The binder covered a patch of its target where several helices and loops meet, with tyrosines and small hydrophobic side chains lying alongside arginines and polar loop residues. That target was a gamma-glutamylcyclotransferase AIG2-like domain-containing protein from Bacillota, or possibly one domain of it. All effects on binding described here, like the structures behind them, were computed rather than measured.

Target sequence: MQTKLYAAYGSNMNLSQMKKRCPKARVVGKGDLLGYKLTFRGTQSGVANVEVINNGKVPVVLWAITNECEKSLDRYEGFPTLYTKKLIEVETPVGTEKVMVYVMTRQYESKPALPNEYYFATISQGYQDNGIDIAFLQEALERCKAELEIK

Starting minibinder, 72 residues: MSESEKNRERLNRIVKKAKEKGVDVDDEDKQIFLKQLNNFGPEIALELIVDILRKAPGGEDLEVEDFEEAIN

The binder's second helix lay against target residues R75, Y76, Y118 and Y119, while its third reached T43, T81, L82 and Y108. Each design below made one edit to the binder's parent sequence, meaning the best one up to that point.

## Design 1: G41->S

With G41->S, predicted affinity was much lower. The glycine sat in a binder loop, just grazing target S45 and N116, and the serine version could not be placed reliably on the target. Glycine allows backbone shapes that other residues resist, which may have mattered in this turn.

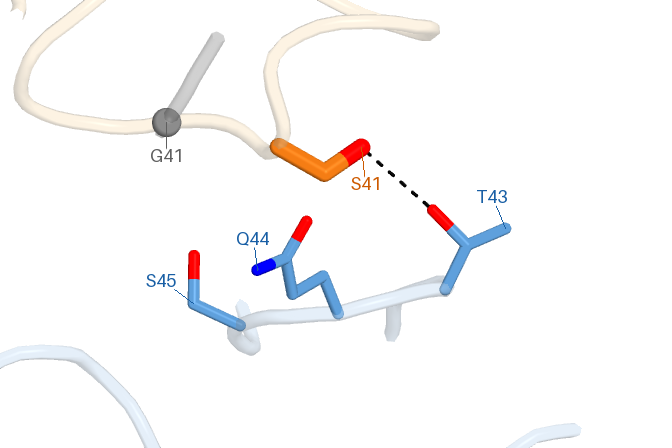
G41->S, with the old residue in gray, the new one in orange and target T43, Q44 and S45 in blue. The close-ups each come from a single predicted structure, whose polar contacts are dashed; a bond that most other predictions lack is treated as absent in the text.

## Design 2: I32->Y

The edit I32->Y was expected to reduce affinity sharply. Isoleucine on the binder's second helix had rested against target R75, whereas tyrosine left the binding arrangement uncertain. Its ring may have been too bulky here.

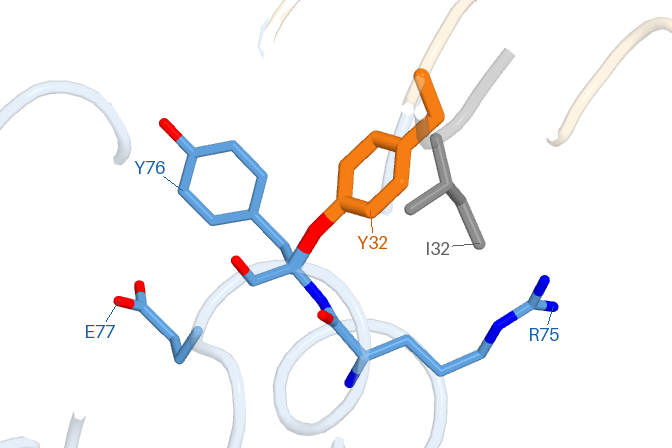
I32->Y beside target R75, Y76 and E77.

## Design 3: N39->V

N39->V was predicted to bind worse. This second-helix asparagine had hydrogen-bonded to target Y76 and touched Y119. Valine gave no dependable complex, perhaps because its short, branched side chain could neither make that bond nor reach far enough to compensate.

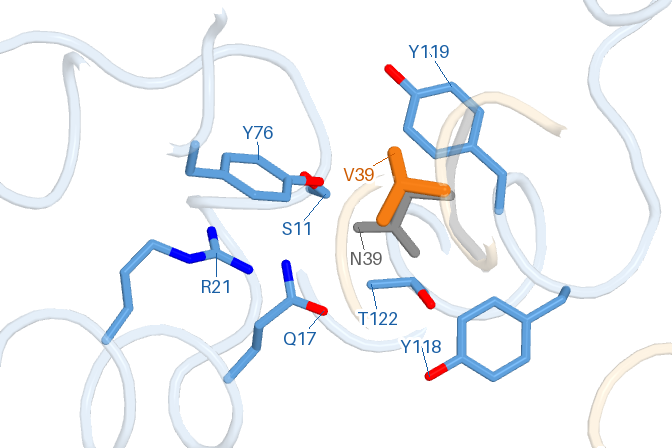
N39->V overlaid on the parent's pose, near target Q17, Y76, Y118 and Y119.

## Design 4: G41->Y

By the model, G41->Y made the design far less likely to bind. Glycine's light contact with target S45 and N116 gave way to an unresolved interface. A large aromatic ring plausibly crowded the binder loop or changed its shape.

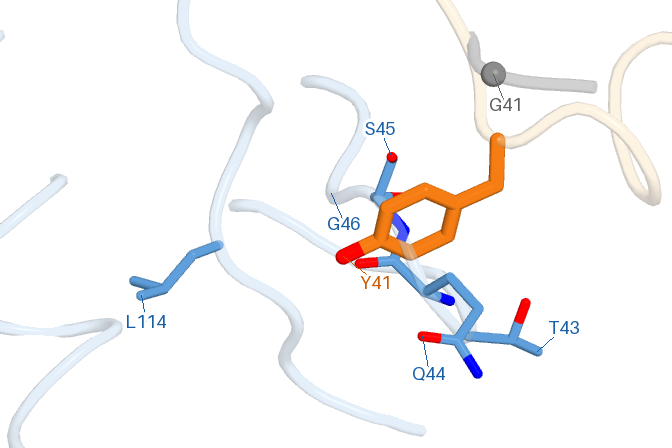
G41->Y overlaid on the parent's pose, near target Q44, S45 and L114.

## Design 5: I32->E

Predicted affinity fell steeply with I32->E. Glutamate might seem a natural partner for target R75, which the isoleucine had touched, but no convincing complex emerged. The position may have needed a nonpolar surface against the arginine more than an opposite charge.

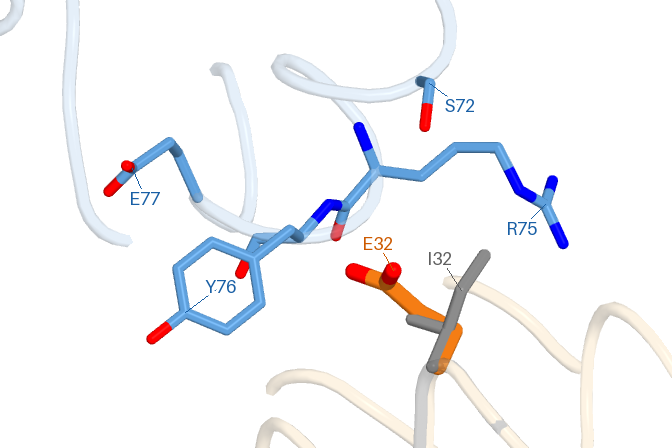
I32->E overlaid on the parent's pose, with target S72, R75, Y76 and E77.

## Design 6: G41->L

G41->L was predicted to bind much worse, and the model could not settle where this binder sat. Small polar, aromatic and aliphatic replacements had all fared badly near target S45, suggesting that the loop relied on glycine's flexibility or tiny size.

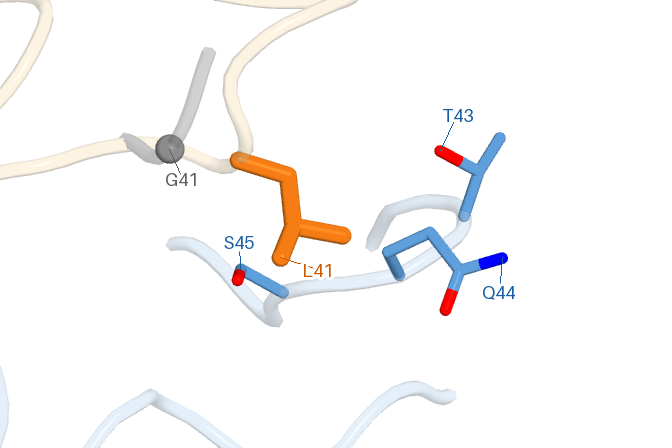
G41->L overlaid on the parent's pose, with target T43, Q44 and S45.

## Design 7: F40->N

F40->N was expected to reduce affinity greatly. From the binder's second helix, phenylalanine had nestled among target V47, Y76 and L82. The asparagine design had no clear placement, probably because a small amide could not cover that hydrophobic patch.

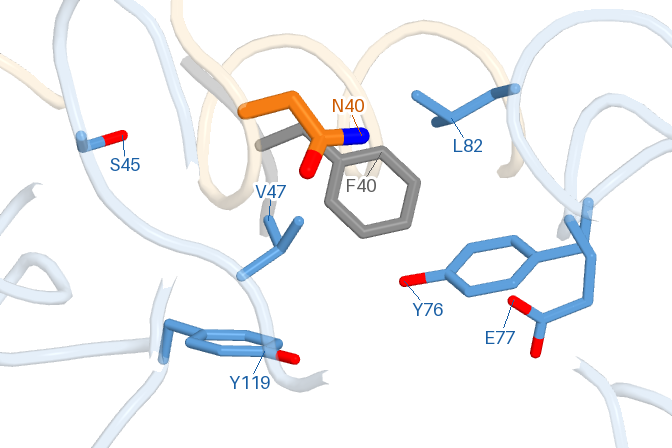
F40->N among target V47, Y76, L82 and Y119.

## Design 8: I32->Q

With I32->Q, the model judged binding far less likely. It offered no trustworthy arrangement to replace isoleucine's contact with target R75. Since glutamine is neutral, charge alone seemed unlikely to explain the earlier glutamate result.

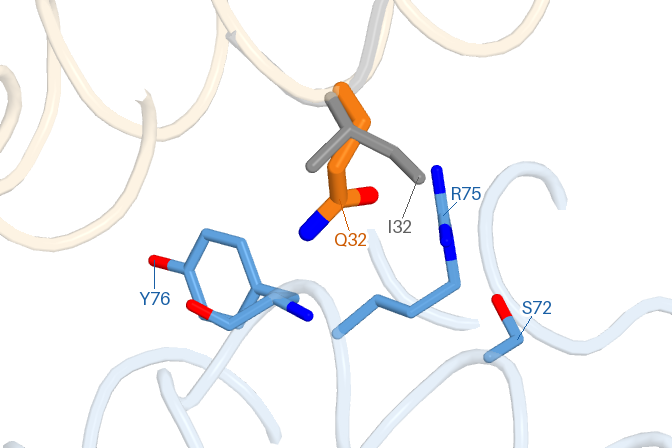
I32->Q overlaid on the parent's pose, beside target S72, R75 and Y76.

## Design 9: D51->N

Predicted affinity was lower for D51->N. The aspartate on the binder's third helix had hydrogen-bonded to target T81, and the new contacts were uncertain. Asparagine has a similar shape, but its neutral amide may have been a weaker acceptor than the carboxylate.

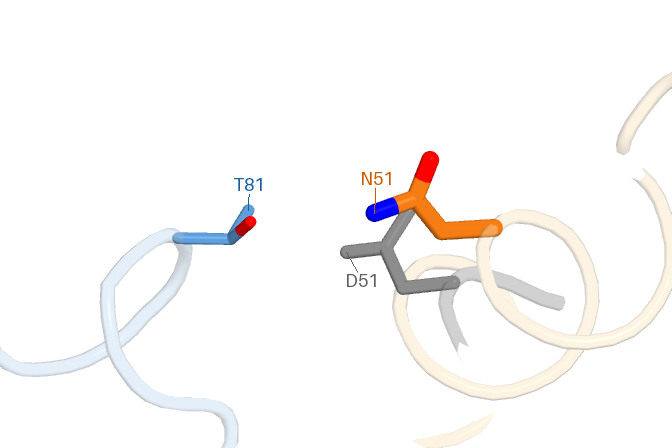
D51->N next to target T81.

## Design 10: F40->Y

The F40->Y design was predicted to bind worse. Tyrosine kept the ring that had met target V47, Y76 and L82, and it cost less than asparagine, though its fit also remained unclear. The added hydroxyl may have been awkward to bury.

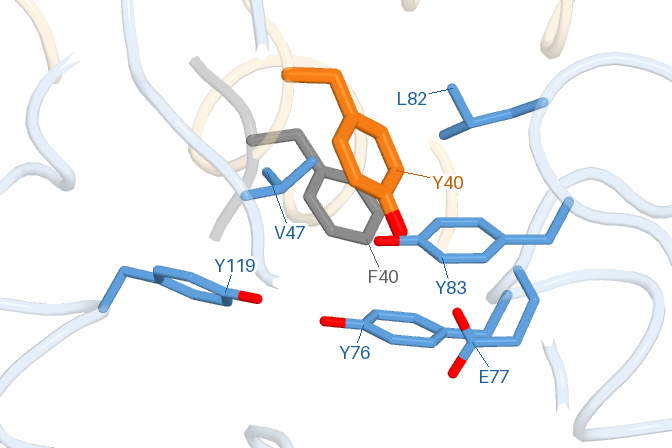
F40->Y among target V47, Y76, L82 and Y83.

## Design 11: N38->F

N38->F brought a large drop in predicted affinity. The second-helix asparagine had leaned on target Y118. Phenylalanine could in principle stack with a tyrosine, but no reliable complex was found, and the contacts did not explain why.

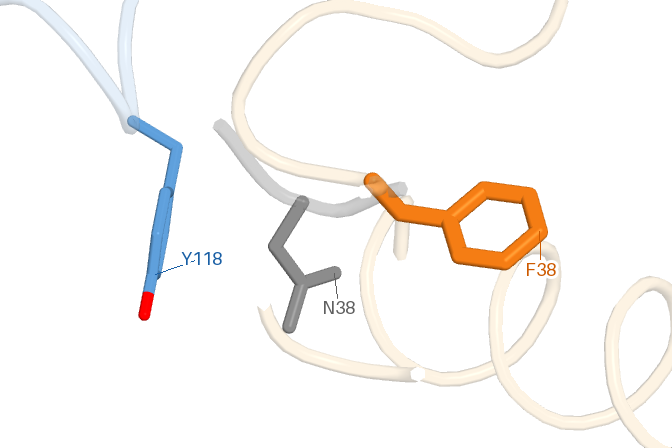
N38->F overlaid on the parent's pose, next to target Y118.

## Design 12: S4->Q

S4->Q was expected to enhance affinity. Serine on the binder's first helix had made no consistent contact, whereas glutamine lay against target Y118, presumably thanks to its longer reach. Binder Q36 also gained close contact with target Y76. This design became the parent sequence.

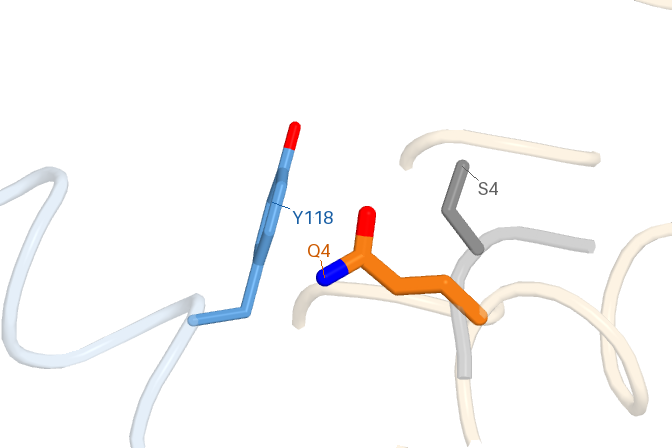
S4->Q beside target Y118.

## Design 13: I32->Q

Repeated with Q4 in place, I32->Q was predicted to bind far worse. In this parent the isoleucine only brushed target R75 and Y76, yet glutamine again left the complex undefined. Even a loosely fitting hydrophobic group seemed preferable to a polar one.

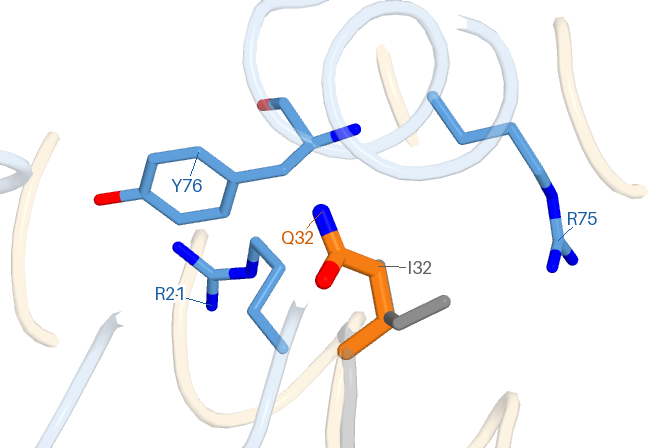
I32->Q overlaid on the parent's pose, with target R21, R75 and Y76.

## Design 14: E47->F

By the model, E47->F was much less likely to bind. In the parent sequence, this third-helix glutamate hydrogen-bonded to target Y108. Phenylalanine's side chain cannot do that, which may be partly why the design found no definite position.

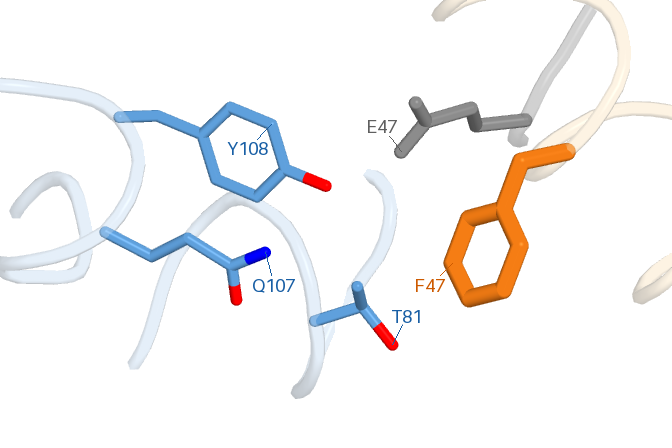
E47->F near target T81, Q107 and Y108.

## Design 15: I32->L

Predicted affinity was higher with I32->L. Where isoleucine had skimmed target R75 and Y76, leucine settled against both. It is similarly hydrophobic but branches farther from the backbone, which likely improved the fit and suited the helix. The edit joined Q4 in the parent sequence.

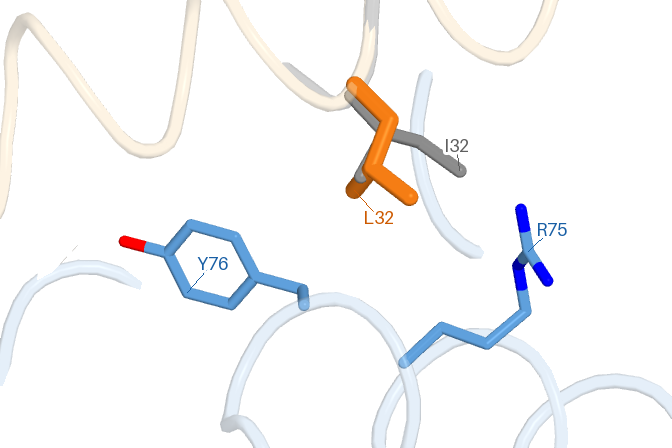
I32->L beside target R75 and Y76.

## Design 16: K35->D

K35->D was predicted to bind much better. The second-helix lysine had touched target Y76 and hydrogen-bonded to Y118. Aspartate gave up that bond, stayed against Y76 and formed a salt bridge with target R21. Reversing the charge probably turned repulsion near the arginine into attraction, and the edit was carried forward.

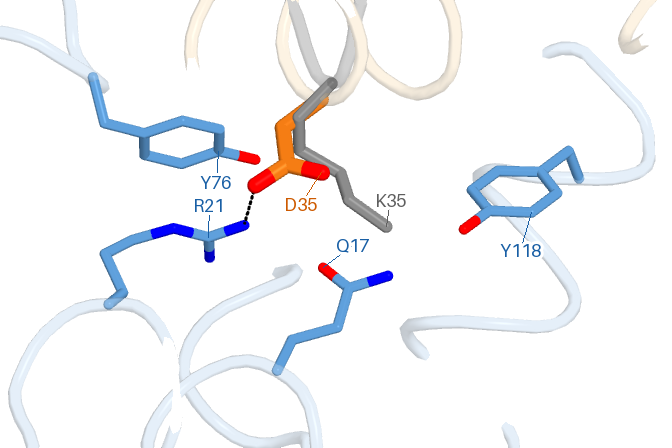
K35->D among target Q17, R21, Y76 and Y118.

## Design 17: E43->D

E43->D left predicted affinity about the same. Glutamate on the third helix had hydrogen-bonded to target T43 while touching Q44. The shorter aspartate kept that touch and moved its bond to Q44, apparently an even trade. The parent sequence retained E43.

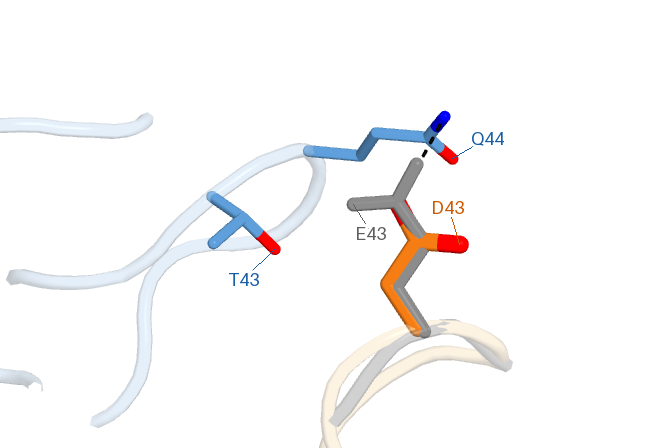
E43->D next to target T43 and Q44.

## Design 18: N39->M

With N39->M, expected affinity was essentially unchanged. Asparagine had hydrogen-bonded to target Q17 and Y76 and touched Y119. Methionine instead lay against all of these plus target Y118 and T122, with a backbone hydrogen bond to N116, and binder L48 gained contact with target T81. Broader packing may have offset the lost polar bonds, as the shorter valine apparently could not. The edit was not kept.

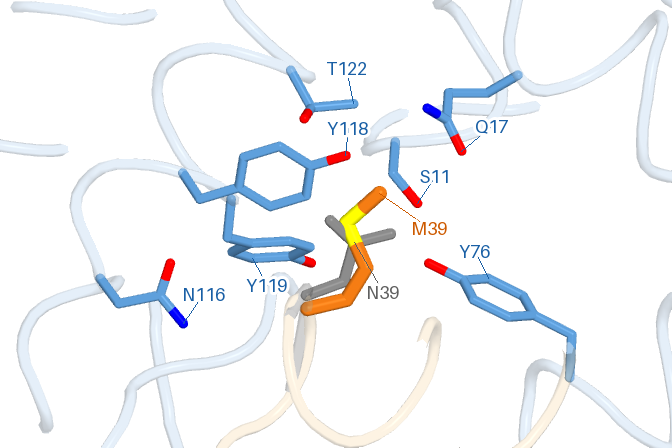
N39->M overlaid on the parent's pose, among target Q17, Y76, N116, Y118, Y119 and T122.

## What the predictions favored

Design 16 was the best overall. It carried S4->Q, I32->L and K35->D, had a confidently modelled interface, and was predicted to bind far better than the start.

Final sequence: MSEQEKNRERLNRIVKKAKEKGVDVDDEDKQLFLDQLNNFGPEIALELIVDILRKAPGGEDLEVEDFEEAIN

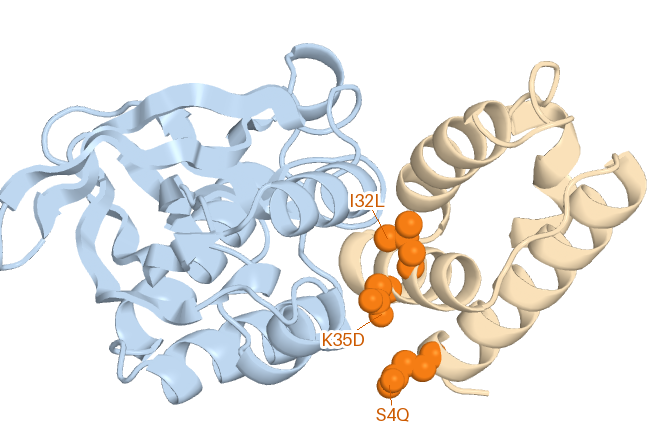
The final complex, with the target in pale blue, the binder in pale orange and side chains that differ from the start as orange spheres.

The predictions favored a hydrophobic center on the binder's second helix, with F40 against target V47, Y76 and L82, and L32 against target R75 and Y76. Acidic residues met the target's arginines, binder D35 pairing with R21 and binder D29 with R75, while binder Q36 hydrogen-bonded to the target backbone at R75 and Y76. From the third helix, I44 and L48 added nonpolar contact with target L82. Binder D29, Q36, I44 and L48 were never edited, so their roles rested on modelled contacts alone.

Around that center, the model preferred binder Q4 and N38 against target Y118, and the acidic E47 and D51 as hydrogen-bond partners for target Y108 and T81. Binder position 43 accepted either acid, and position 39 accepted asparagine's hydrogen bonds or methionine's reach.

The binder edits to avoid, by these predictions, were replacing G41, putting a polar or aromatic side chain at 32, adding polarity at 40, using valine at 39, neutralizing D51, and placing phenylalanine at 38 or 47.